The binder covers a largely helical surface of a DUF6378 domain-containing protein from unclassified Aurantimonas, where aliphatic and aromatic side chains lie among charged groups and beside a loop.

Target sequence: MKIDEQGRACTVGGVRAPHEDRLAVTKASLLDAAKAAVADRGLNYGKPEDNFLRIAGLWNIYIRDTKGVSAMLNPADIAALMVLMKVARLSNMPAHLDSWTDIAGYAACGAEITNGENSA

Starting minibinder, 87 residues: SSLNEDAQEMKAFLHRLMLKAAELKQREFVAEIRNGVDPGDVVSRARRLFDSYKAAVKPNLPYMPDDVEEFSRAADFQLRLVEEEAQ

A model of the two together, with the target as the first chain:
Amino acid sequence: MKIDEQGRACTVGGVRAPHEDRLAVTKASLLDAAKAAVADRGLNYGKPEDNFLRIAGLWNIYIRDTKGVSAMLNPADIAALMVLMKVARLSNMPAHLDSWTDIAGYAACGAEITNGENSA
Amino acid sequence: SSLNEDAQEMKAFLHRLMLKAAELKQREFVAEIRNGVDPGDVVSRARRLFDSYKAAVKPNLPYMPDDVEEFSRAADFQLRLVEEEAQ
Repeated sequence: MKIDEQGRACTVGGVRAPHEDRLAVTKASLLDAAKAAVADRGLNYGKPEDNFLRIAGLWNIYIRDTKGVSAMLNPADIAALMVLMKVARLSNMPAHLDSWTDIAGYAACGAEITNGENSA
Repeated sequence: SSLNEDAQEMKAFLHRLMLKAAELKQREFVAEIRNGVDPGDVVSRARRLFDSYKAAVKPNLPYMPDDVEEFSRAADFQLRLVEEEAQ
């Protein structure tokens, strides 16, 4: 596998496609990828905030009924927990680009949930 | 994308946690019957609770239909165990 002087990955035998399919990661290109990932939600998986609401609801039922406590996770808590999951992935695979991109995406989701239009 | 894969993994994990919750609650309902709580009242409460669990997992149906169906069958099984104790 080769990396050019802009940090773009080129693979040999590993099937990293023709040059036009892979570009070096920059701070800007990662943030662009995170923006695209956050925007691409509707048809197959629902919006991230709607998924976080469902996930939080199931966690809260589980905690209530198995631990006897009424502490309530909210969708922003789920965004933070997903970030922690990706950090764990990076501890084993620090070059895993999708994990870095997803951390940015989850942080954006969490920030919007807590500071956006519906944060009252 | 991996964002979507993570959401699916977490939902799959939570379905398994909901199975554990249903089993725990079934054992608690059976214990209520054994301790003399009216079996008809216990069965009614168990049915309402397990229906509420099914309702909580149902929004995942378009994304993970096998897991939702598996949970529904497992919740029905737990309810049957309460009903058998009530007989």

All structures and effects on binding described here come from computation, not experiment. Each round makes a swap in the binder and compares it with the working design, the best so far, which changes only where stated.

Round 1 makes L17Y, at a leucine in the binder's first helix that packs against target W59 and Y62. The swap is predicted to be strongly deleterious. The variant cannot be placed reliably on the target, so its contacts are unknown; tyrosine may be too bulky here.

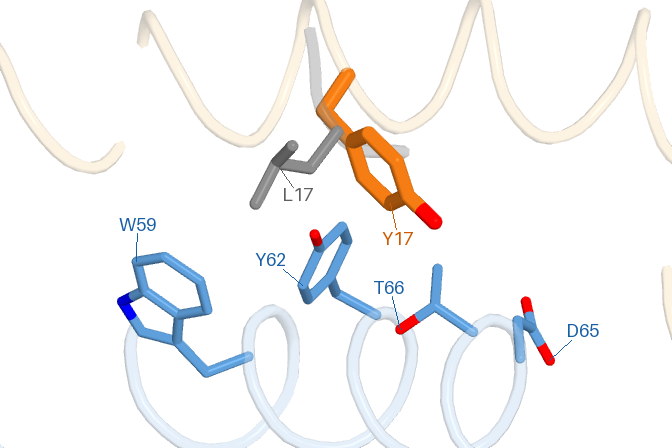
L17Y near target W59, Y62, D65 and T66, with the old side chain gray, the new one orange and target residues blue. In every panel, a dashed line is a polar contact in that particular model; the discussion ignores those that don't recur across predictions.

In round 2, L14F replaces a leucine resting on target I55, L58 and W59. The predicted effect is strongly deleterious. Phenylalanine reaches the same residues, but binder M10 and L17 lose W59, suggesting that the ring pushes its neighbors off this hydrophobic patch.

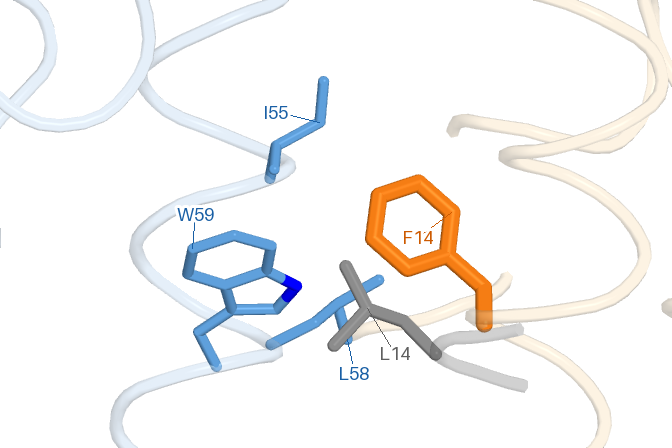
L14F with target I55, L58 and W59.

Round 3 tests A7L, where alanine only grazes target N51, I55 and M82. This swap is predicted to be beneficial and enters the working design. Leucine packs against all of these and also P48, F52 and Y106, apparently filling a mostly nonpolar hollow.

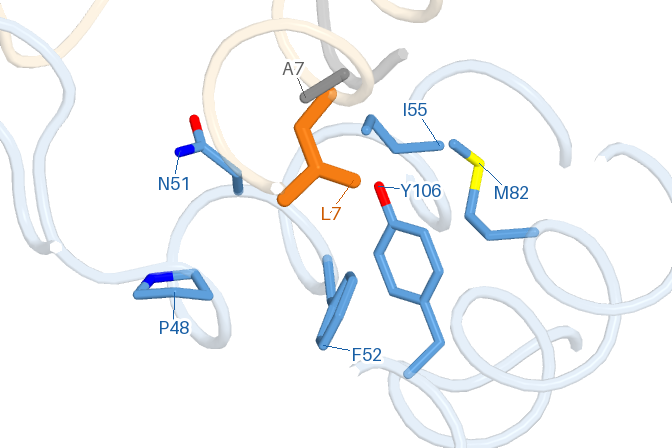
A7L among target P48, N51, F52, I55, M82 and Y106.

D6N, in round 4, alters an aspartate that forms a salt bridge with target K86 and a hydrogen bond with Y106, while lying near the like-charged D102. The prediction is neutral. Asparagine hydrogen-bonds to K86 and D102, so relief of repulsion may offset the lost salt bridge.

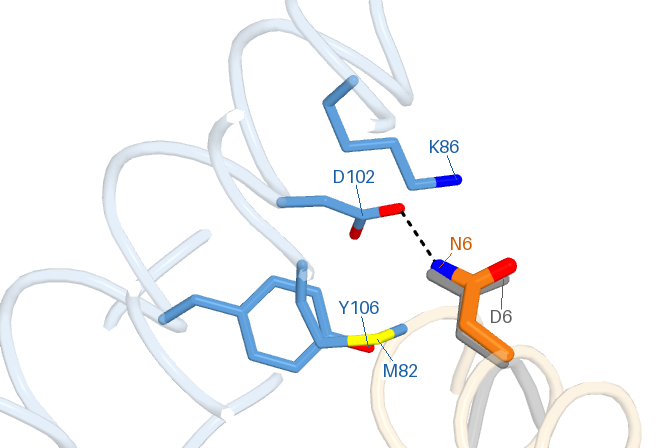
D6N with target M82, K86, D102 and Y106.

Round 5 introduces A21H at an alanine in marginal contact with target Y62 and T66. A deleterious effect is predicted. Histidine hydrogen-bonds to target D65, but contacts shift elsewhere, with binder L3 losing V38 and binder M10 losing W59. Accommodating the ring may cost more than the bond returns.

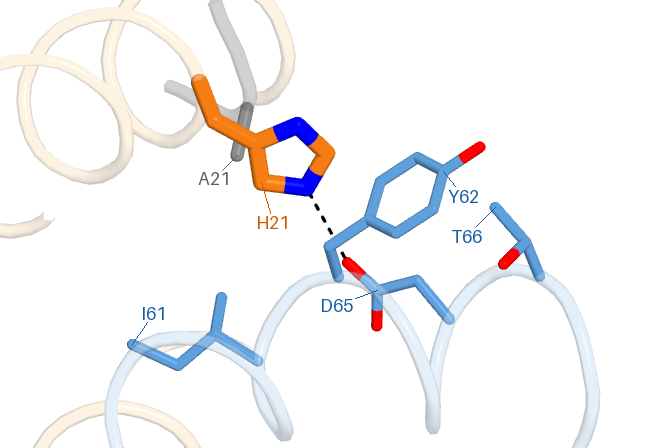
A21H near target I61, Y62, D65 and T66.

Round 6 makes L14E, at the leucine lying on target I55, L58 and W59. It is predicted to be strongly deleterious. Glutamate keeps I55 and L58 but loses W59, and burying a charge there is probably costly. Together with L14F, this suggests that both shape and hydrophobicity matter.

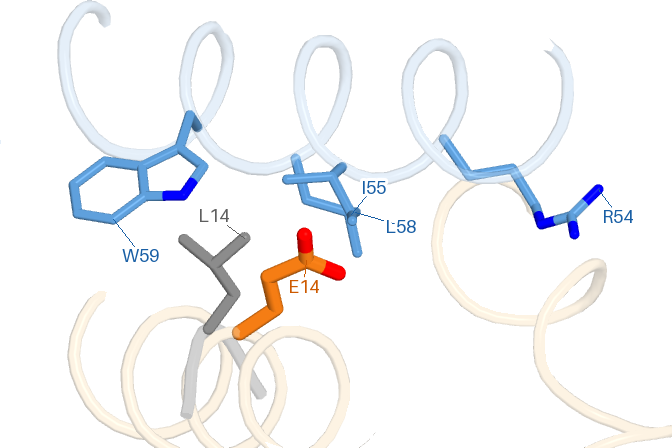
L14E with target R54, I55, L58 and W59.

In round 7, L17Y again replaces the leucine against target W59 and Y62, now with A7L present. The prediction is once more strongly deleterious. Tyrosine retains only Y62, and binder F13 also loses W59, consistent with a ring too large for the site.

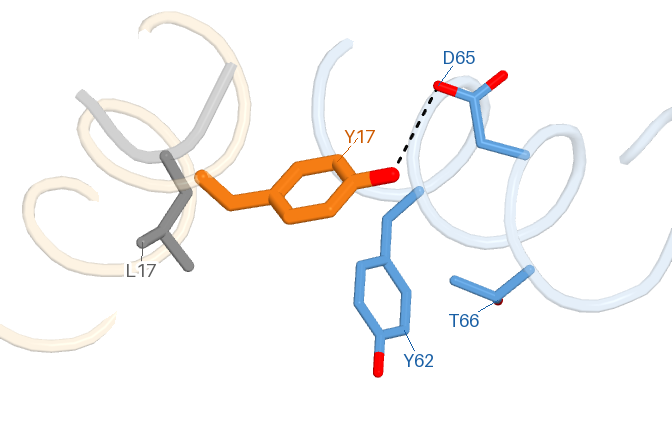
L17Y near target Y62, D65 and T66, with the old binder laid onto the new pose.

Round 8 takes A56G in the binder's second helix, where alanine lightly brushes target L58 and I61. This is predicted to be strongly deleterious, and no dependable pose emerges. Such sparse contacts hardly explain the effect; glycine may destabilize the helix.

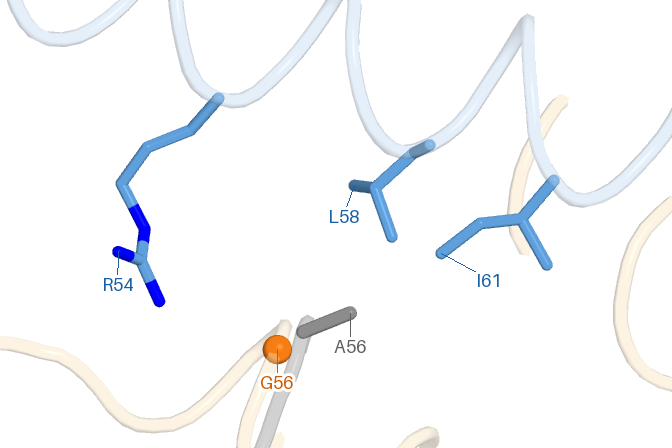
A56G near target R54, L58 and I61, with the variant laid onto the earlier design's pose.

Round 9 makes L3F. The leucine packs against target A37, V38, D102, G105 and Y106, with a backbone hydrogen bond to Y106. Predicted to be beneficial, the swap is kept. Phenylalanine adds P48 and C109, and its backbone now bonds to D102 as well as Y106. This pocket seems roomy enough to reward a ring.

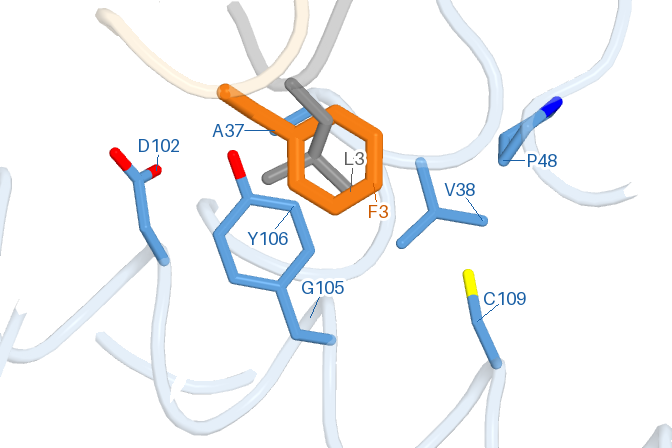
L3F among target A37, V38, P48, D102, G105, Y106 and C109.

K11L, in round 10, replaces a lysine that hydrogen-bonds to target N51 and packs on I55, close to the positive R54. The predicted effect is beneficial, and L11 joins the working design. Leucine packs against R54 and I55, while binder Y63 gains contact with target Y45 and G46. Trading charge repulsion for nonpolar contact probably outweighs the lost hydrogen bond.

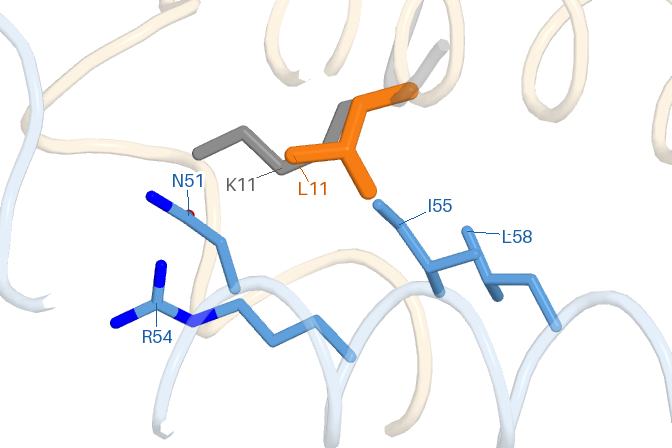
K11L with target N51, R54, I55 and L58.

Round 11 tries M10L, at a methionine lying against target I55 and W59. The swap is predicted to be neutral. Leucine keeps both partners, so either nonpolar chain appears adequate despite some reshuffling of other contacts.

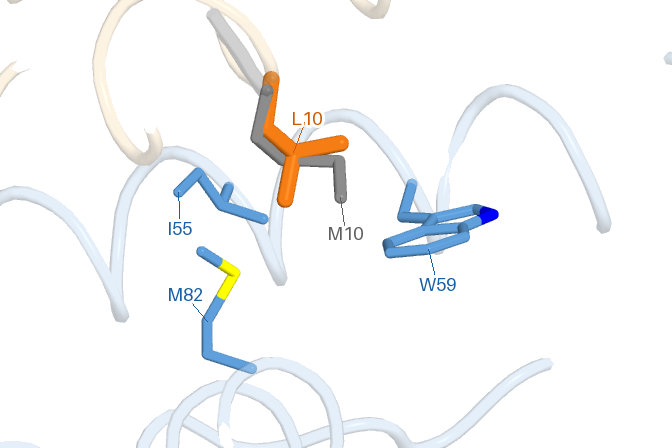
M10L with target I55, W59 and M82.

In round 12, L49Y changes a second-helix leucine that scarcely reaches target R64 and D65. A strongly deleterious effect is predicted. Tyrosine packs against and hydrogen-bonds to D65, but distant binder residues S1, S2 and E5 lose hydrogen bonds to target D102, K86 and Y45, respectively. The larger group may shift the whole binder.

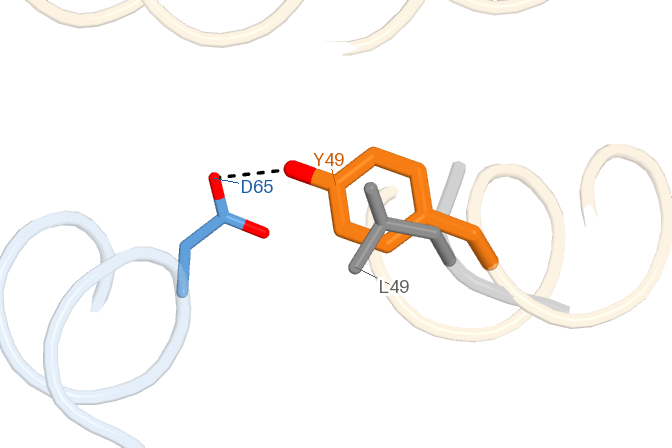
L49Y beside target D65, with the old binder laid onto the new pose.

Round 13 makes D6Y. In the current working design, the aspartate packs against target M85 and K86 and forms salt bridges with K86 and R89, still near D102. The change is predicted to be deleterious. Tyrosine packs on M82, M85, K86 and R89, but the salt bridges vanish, as do hydrogen bonds from binder S1, S2 and E5. Added packing seems a poor substitute for this polar network.

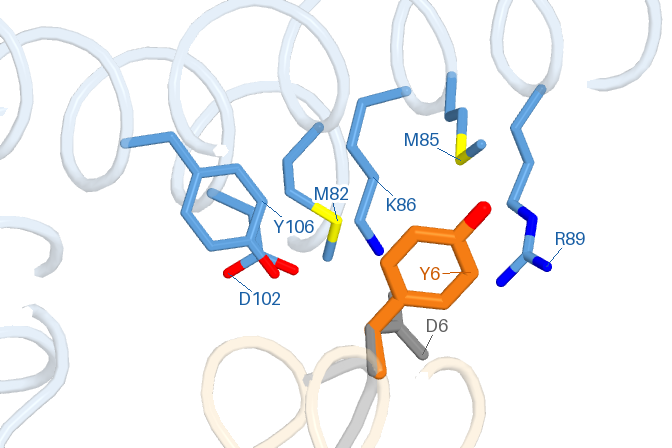
D6Y with target M82, M85, K86, R89, D102 and Y106.

Round 14 applies D6Q to the same aspartate, paired with target K86 and R89. The prediction is deleterious. Glutamine hydrogen-bonds to K86, D102 and Y106, while binder S1 and S2 lose their bonds. Since asparagine is tolerated, albeit in an earlier design, extra length may matter more than lost charge.

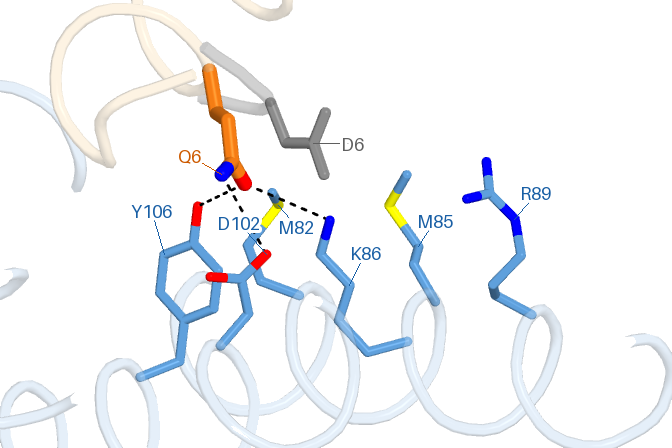
D6Q with target M82, M85, K86, R89, D102 and Y106.

S1H, in round 15, replaces the terminal serine that hydrogen-bonds to target D102. It is predicted to be deleterious. Histidine only skims K86 and D102, and binder S2 and F3 also lose bonds to D102, suggesting that a small side chain helps seat the terminus.

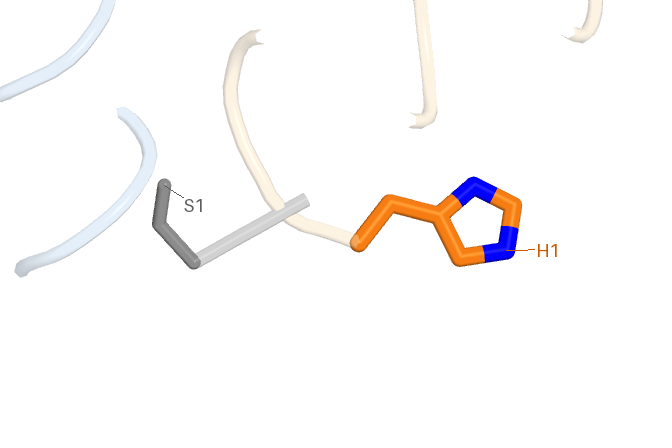
S1H with the old binder laid onto the new pose and no target residue close enough to draw.

Round 16 tests N4R, where asparagine packs on target Y45 and hydrogen-bonds to the backbone of D40. The predicted effect is deleterious. Arginine keeps Y45 but loses the backbone bond, and binder F3 slips off target A37. The shorter amide probably fits this loop better.

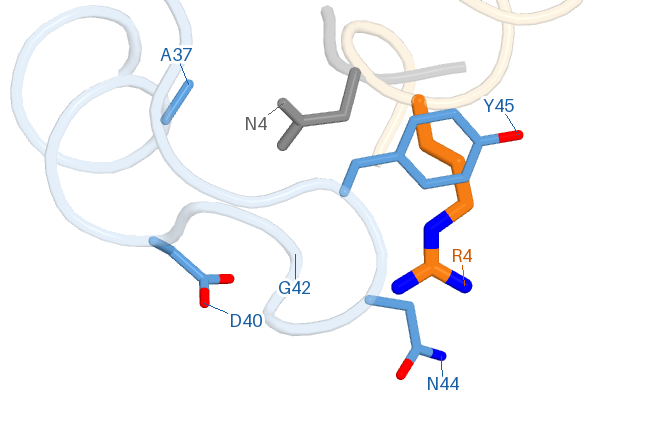
N4R near target A37, D40, G42, N44 and Y45.

Round 17 makes Q26R, at a first-helix glutamine with no persistent target contact. The swap is predicted to be neutral. Arginine also forms no lasting contact, as expected outside the interface.

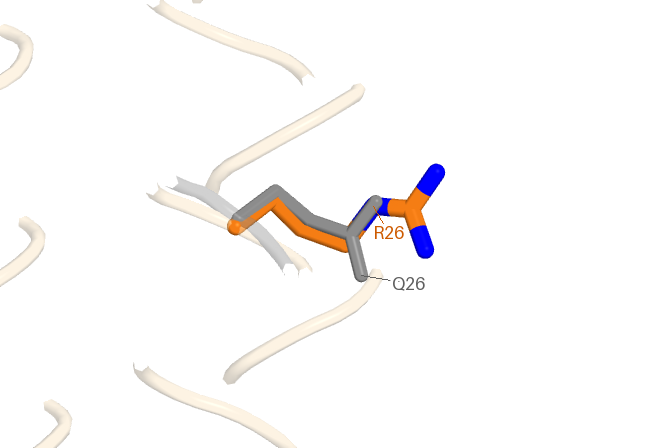
Q26R, with no target residue close enough to draw.

The best design overall carries L3F+A7L+K11L. It is predicted to be far better than the start, and its modelled interface is confident.

Final sequence: SSFNEDLQEMLAFLHRLMLKAAELKQREFVAEIRNGVDPGDVVSRARRLFDSYKAAVKPNLPYMPDDVEEFSRAADFQLRLVEEEAQ

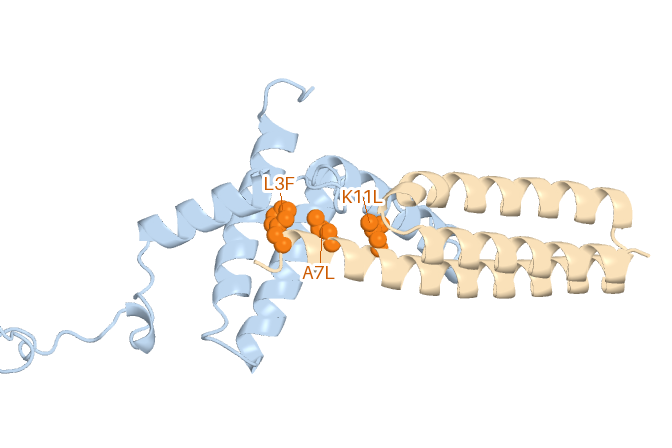
The whole final complex, with the target pale blue, the binder pale orange and side chains that differ from the start as orange spheres.

Against this target, the predictions favor a nonpolar face on the binder's first helix, sized to each site. Position 3 suits phenylalanine in the pocket lined by target A37, V38, P48, Y106 and C109. Leucine suits position 7 against target F52, M82 and Y106, and position 11 beside target R54 and I55, where it is preferred to lysine. Around target W59, the predictions favor leucine at 14 and 17 and accept methionine or leucine at 10.

Near the binder's N terminus, they favor compact polar groups: serine at 1 for target D102, asparagine at 4 for the D40 backbone, and aspartate, or perhaps asparagine, at 6 facing K86. They disfavor rings at 14 and 17, a negative charge at 14, larger replacements at 1, 4 and 6, and glycine at 56. Bulkier residues at 21 and 49 are also disfavored, even when they gain a hydrogen bond to target D65.